Mutating an antibody Fv against cold shock protein ScoF

An arginine sits beside a lysine on one strand of the target, the bacterial cold shock protein ScoF, with acidic and aromatic residues nearby.

Target sequence: MAEGTIKRLTDKGFGFIDTGTDKDMFFHMSNLEGVRYEELHEGQRVSYTPGEGPKGPRAENVKPV

Starting antibody: VH: QVQLQQSGPRLVRPSQTLSLTCAISGDSIPLSNNSWNWIRQSPSRGLEWLGYTYVGYVEENDYAVSVKSRITVNPDTSRNQFTLQLNSVTPEDTALYYCARDLSSSSLAYWGQGTLVTVSS VL: QSALTQPASVSGSPGQSITISCTGTSSNIGYSNFVSWYQQHPDKAPKVLLYYVSKRASGVSSRFSGSKSGNTASLTISGLQAEDQADYHCSSEDSSKNYVFGGGTKLTVL

All structures and binding effects here are computed estimates, awaiting experimental confirmation. H: and L: mark the antibody's heavy and light chains, each numbered sequentially, and unprefixed residues are the target's. Each mutant is compared with the parent sequence, the best design so far.

Q: Is predicted binding stronger or weaker with H:p.Ser32Trp/H:p.Ser104Lys?

A: Weaker, so the starting sequence stays. Neither it nor this CDR-H1 and CDR-H3 mutant docks reliably, so contacts offer no explanation.

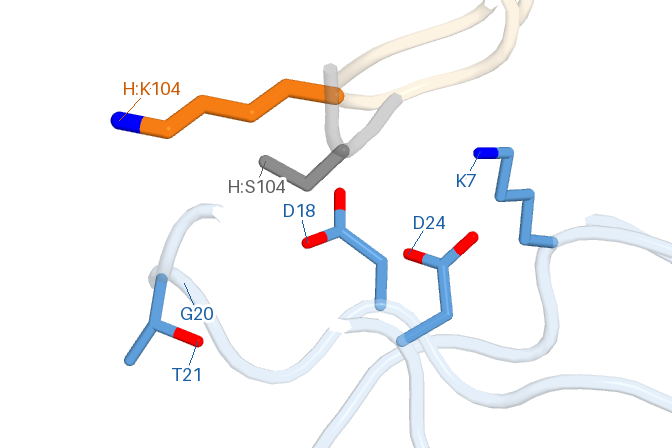
H:p.Ser104Lys, old side chain gray and new orange, with the target's Lys7, Asp18 and Asp24 in blue. These views use one predicted model apiece and draw its polar contacts as dashes; the text goes by what most predictions agree on, which may be fewer bonds.

Q: Which is predicted to bind more tightly, L:p.Gly30Arg/L:p.Glu93Arg or the parent sequence?

A: The mutant, which becomes the parent sequence. It has a defined pose, in which L:Arg93 in CDR-L3 forms a salt bridge with Glu42 and hydrogen-bonds to the Lys7 backbone. L:Arg30 makes no lasting contact. Matching Glu42's charge plausibly helps, though the two mutations are not separated.

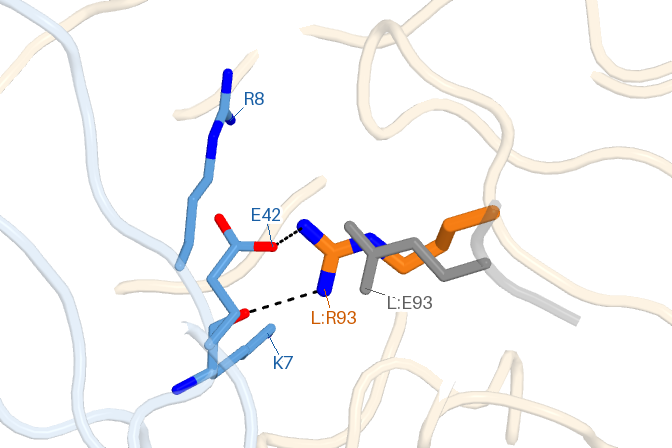
L:p.Glu93Arg with Lys7, Arg8 and Glu42.

Q: Does H:p.Ser35Asp/H:p.Glu60Asp/H:p.Leu108Ser raise predicted binding?

A: It does, greatly, and all three carry forward. In CDR-H1, H:Asp35 forms a salt bridge with Arg8, where serine has no partner. H:Asp60 only grazes the target, and H:Ser108 stays clear. The pose also shifts, separating H:Arg101 from the similarly charged Lys23 and letting L:Asn33 hydrogen-bond to the Glu42 backbone. Better charge pairing may explain the gain.

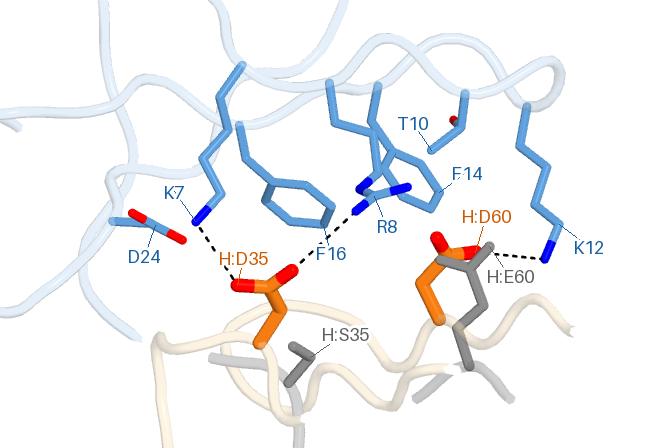
H:p.Ser35Asp/H:p.Glu60Asp with Arg8, Thr10 and Lys12.

Q: Is H:p.Tyr52Gln/H:p.Val58Met/H:p.Ser105Asp harmful or helpful?

A: Very harmful, by prediction. H:Gln52 replaces aromatic packing against Arg8 with a hydrogen bond, while H:Met58 meets Phe14 and Phe26 as valine does. H:Asp105 gains a salt bridge with Lys7 but lies near Asp18 and Asp24. Repulsion or lost packing may outweigh the new bonds.

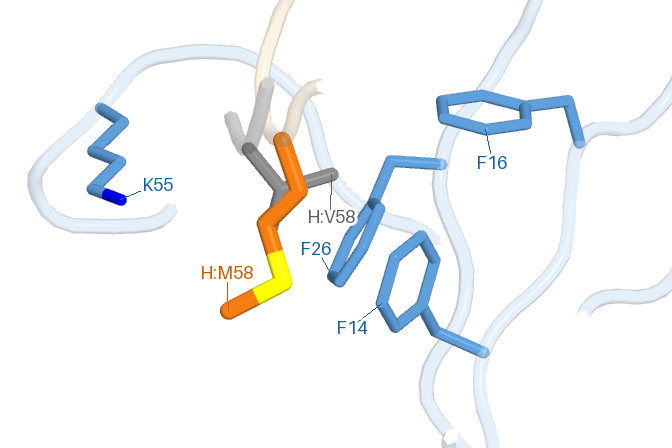
H:p.Val58Met with Phe14, Phe16 and Phe26.

Q: Does H:p.Ile29Leu/H:p.Asp35Ser/L:p.Arg93Glu make modelled binding stronger or weaker?

A: Weaker. The two reversions remove the salt bridges to Arg8 and Glu42, and L:Glu93 puts negative charge beside Glu42. H:Leu29, like isoleucine, holds no contact. New contacts elsewhere with Asp24 and Lys55 apparently fail to compensate.

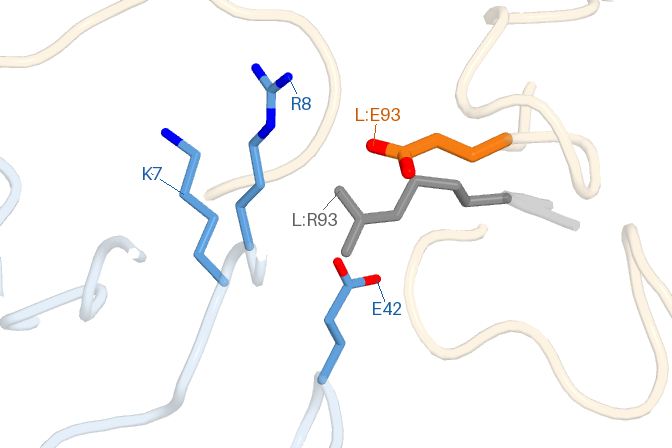
L:p.Arg93Glu with Lys7, Arg8 and Glu42.

Q: Compare H:p.Asp35Pro/L:p.Phe34Pro/L:p.Tyr52Thr with the parent sequence: which has the higher predicted affinity?

A: The parent sequence. H:Pro35 touches Arg8 but cannot pair with its charge. L:Pro34 keeps phenylalanine's contact with Glu42 but loses Lys7 and Gly43. In CDR-L2, the short L:Thr52 gives up tyrosine's packing against Thr5 and Asp18 and its hydrogen bond to Asp18. Any of these losses could matter.

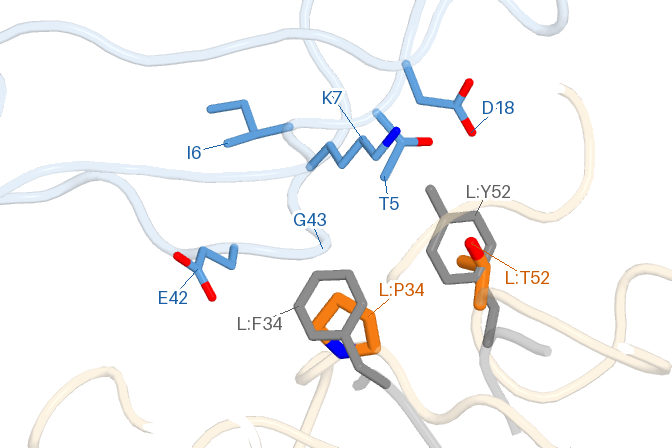
L:p.Phe34Pro/L:p.Tyr52Thr with Thr5, Lys7, Asp18 and Glu42.

Q: Say whether H:p.Glu59His/H:p.Leu103Tyr/L:p.Phe34Leu raises computed binding.

A: It does, and this becomes the parent sequence. Neither heavy-chain position holds a contact before or after. In CDR-L1, L:Leu34 retains only Glu42 of phenylalanine's partners. The H:Leu31 backbone gains a hydrogen bond to Lys23, while L:Arg93 trades its bond to Lys7 for packing against Glu42. These mixed changes do not clearly explain the gain.

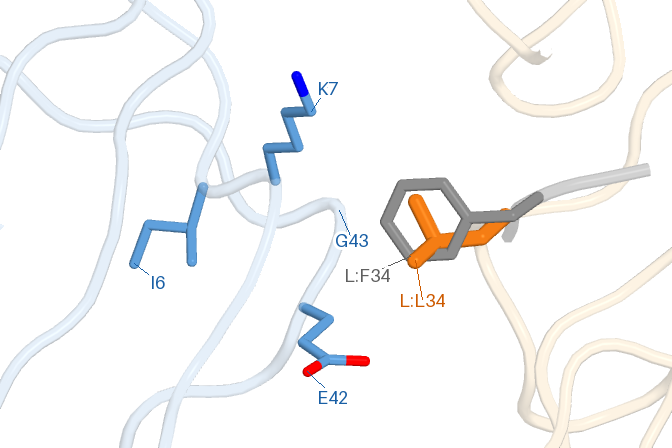
L:p.Phe34Leu with Lys7, Glu42 and Gly43.

Q: Is H:p.Asn34Leu/L:p.Ser95Met predicted to harm or help?

A: To harm. H:Asn34 hydrogen-bonds to the Asp22 backbone, which a leucine side chain cannot do, and H:Leu34 merely brushes Lys7, Asp22 and Asp24. L:Met95 finds no partner. This charged patch may prefer a polar neighbour.

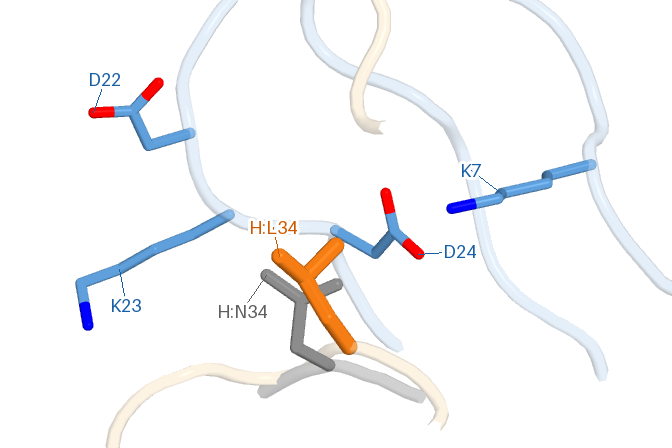
H:p.Asn34Leu with Lys7, Asp22 and Asp24.

Q: Pick the word for the expected binding of H:p.Asn33Asp/L:p.Ser95Met: stronger or weaker?

A: Much weaker. H:Asp33 keeps asparagine's backbone hydrogen bond with Asp24 and adds contact with Lys23. L:Met95 stays unengaged, and L:Asn33 loses its bond to Glu42. An extra acid may sit poorly beside the loop carrying Asp22 and Asp24, though the contacts show no direct repulsion.

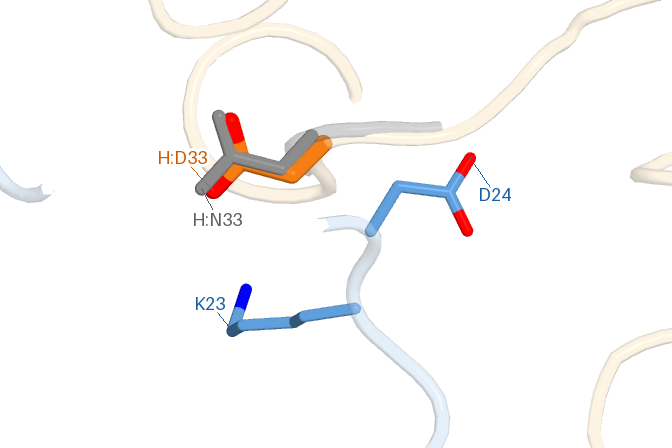
H:p.Asn33Asp with Lys23 and Asp24.

Q: Which is modelled to bind more tightly, H:p.Asn33Asp/L:p.Ser95Met/L:p.Asn98Pro or the parent sequence?

A: The parent sequence, by far. H:Asp33 behaves as before, L:Met95 now rests against Leu9, and L:Pro98 has no partner. The L:Asn33 hydrogen bond moves from Glu42 to Gly43. The contacts leave so large a drop unexplained.

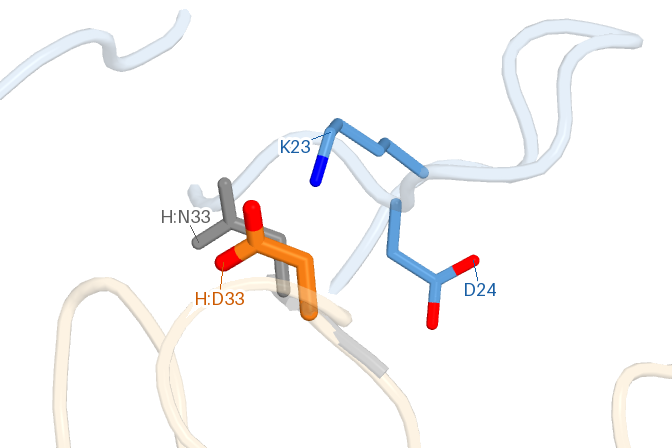
H:p.Asn33Asp beside Lys23 and Asp24.

Q: Does H:p.Ser32Val/H:p.Asp35Arg/H:p.Ser108Arg raise predicted binding?

A: It doesn't; it lowers it sharply. In the parent sequence, H:Asp35 now bridges both Lys7 and Arg8. Arginine there reaches Asp24 and Phe16 but brings positive charge near Lys7, probably a poor exchange. H:Arg108 also loses serine's hydrogen bond to the Thr21 backbone, and H:Val32 loses only glancing contacts.

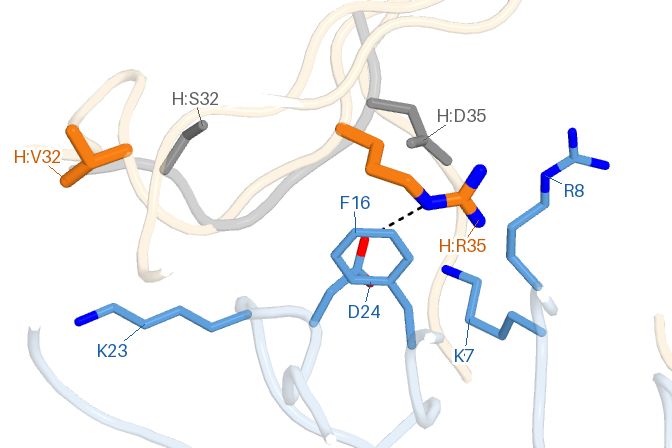
H:p.Ser32Val/H:p.Asp35Arg with Lys7, Arg8, Phe16 and Asp24.

Q: Is H:p.Ser107Thr/L:p.Arg93Glu harmful or helpful to computed binding?

A: Very harmful, apparently. H:Thr107 skims Gly20, Thr21 and Asp22 just as serine does. L:Glu93 replaces arginine's packing and salt bridge at Glu42 with a like charge, which suggests repulsion, although the mutation is not tested alone.

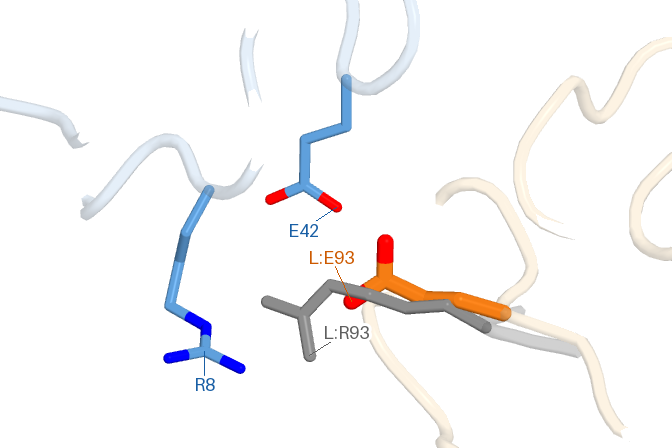
L:p.Arg93Glu with Arg8 and Glu42.

Q: Is predicted binding stronger or weaker with H:p.Asn33Asp/H:p.Asn34Leu/L:p.Asn98Pro?

A: Far weaker. H:Asp33 again meets Lys23, H:Leu34 drops the bond to Asp22, and L:Pro98 stays clear. The pose shifts, separating H:Asp35 from Lys7 and H:Val58 from Phe16. Gains elsewhere, including a salt bridge from H:Asp60 to Arg8, seem insufficient.

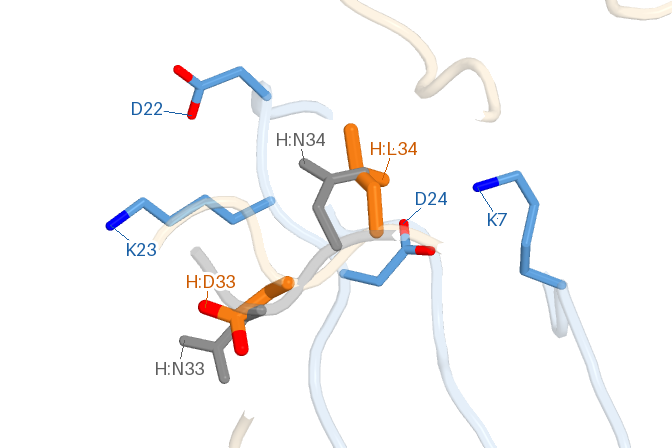
H:p.Asn33Asp/H:p.Asn34Leu with Lys7, Asp22, Lys23 and Asp24.

Q: Between H:p.Asn33Asp/H:p.Asn34Leu/L:p.Ser95Met and the parent sequence, which is expected to bind more tightly?

A: The parent sequence, by a wide margin. The H:Asn34 bond to Asp22 and the H:Asp35 bridge to Lys7 disappear again, while L:Met95 only grazes Glu42. Changing both asparagines may unsettle CDR-H1 against the target.

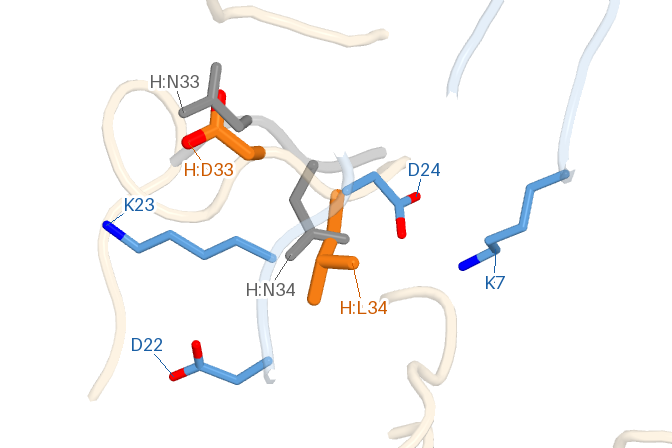
H:p.Asn33Asp/H:p.Asn34Leu beside Lys7, Asp22, Lys23 and Asp24.

Q: Say whether H:p.Asn33Asp/L:p.Asn98Pro raises modelled binding.

A: It doesn't; it lowers it greatly. In the parent sequence, H:Asn33 pairs backbones with Asp24 and L:Asn98 holds no contact. The mutant cannot be placed reliably, so its contacts are unknown.

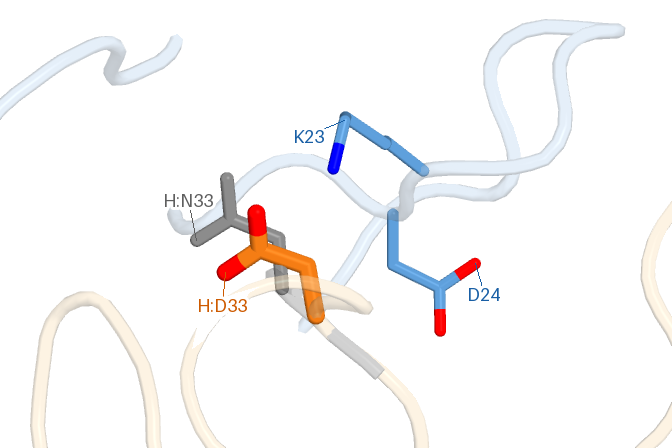
H:p.Asn33Asp shown with Lys23 and Asp24.

Q: Is H:p.Tyr57Asn/L:p.Arg93Gly/L:p.Lys97Arg harmful or helpful?

A: Very harmful to predicted binding. In CDR-H2, H:Tyr57 lies against Phe26, Gly53 and Lys55 through Arg58, hydrogen-bonding to Arg58. The mutant docks differently: H:Asn57 meets Asp22 through Asp24, L:Gly93 loses Glu42, and L:Arg97 lands by Phe26 and the positive Lys55. Removing two large anchoring side chains may undo the original fit.

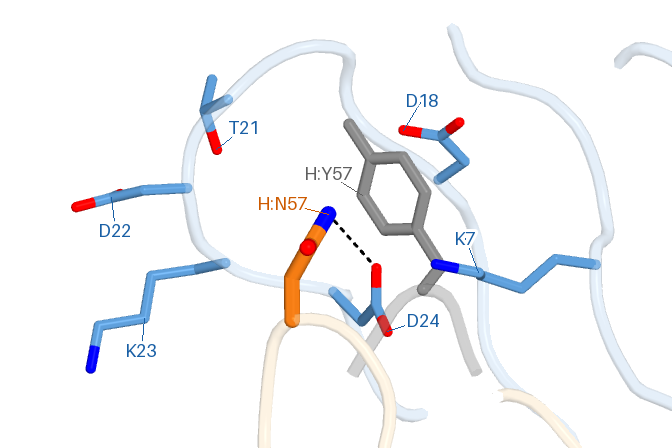
H:p.Tyr57Asn with Asp22, Lys23 and Asp24, the old binder laid onto the new pose.

The best design combines H:p.Ser35Asp/H:p.Glu59His/H:p.Glu60Asp/H:p.Leu103Tyr/H:p.Leu108Ser with L:p.Gly30Arg/L:p.Phe34Leu/L:p.Glu93Arg. It has a confidently modelled interface and far better predicted binding than the start.

Final antibody: VH: QVQLQQSGPRLVRPSQTLSLTCAISGDSIPLSNNDWNWIRQSPSRGLEWLGYTYVGYVHDNDYAVSVKSRITVNPDTSRNQFTLQLNSVTPEDTALYYCARDYSSSSSAYWGQGTLVTVSS VL: QSALTQPASVSGSPGQSITISCTGTSSNIRYSNLVSWYQQHPDKAPKVLLYYVSKRASGVSSRFSGSKSGNTASLTISGLQAEDQADYHCSSRDSSKNYVFGGGTKLTVL

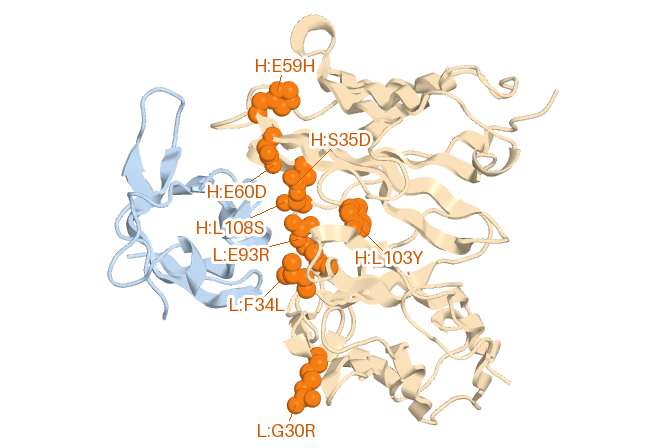
The final complex, target pale blue and binder pale orange, with side chains that differ from the start as orange spheres.

The predictions favor matching charge patch by patch, though no mutation is tested singly. Acids at H:Asp35, H:Asp102 and H:Asp60 meet Lys7, Arg8 and Lys12, while L:Arg93 and H:Arg101 meet Glu42 and Asp22. Aromatic or hydrophobic side chains at H:Tyr54, H:Tyr57 and H:Val58 cover the target's phenylalanines, and H:Tyr52 and L:Tyr52 both pack and hydrogen-bond, at Arg8 and Asp18 respectively. Neutral polar residues at H:Asn33, H:Asn34 and H:Ser108 follow the backbone from Thr21 to Asp24. The predictions disfavor designs that replace H:Asp35 or L:Arg93, shrink the contacting tyrosines, make H:Asn34 hydrophobic, or put acids in place of H:Asn33 or H:Ser105.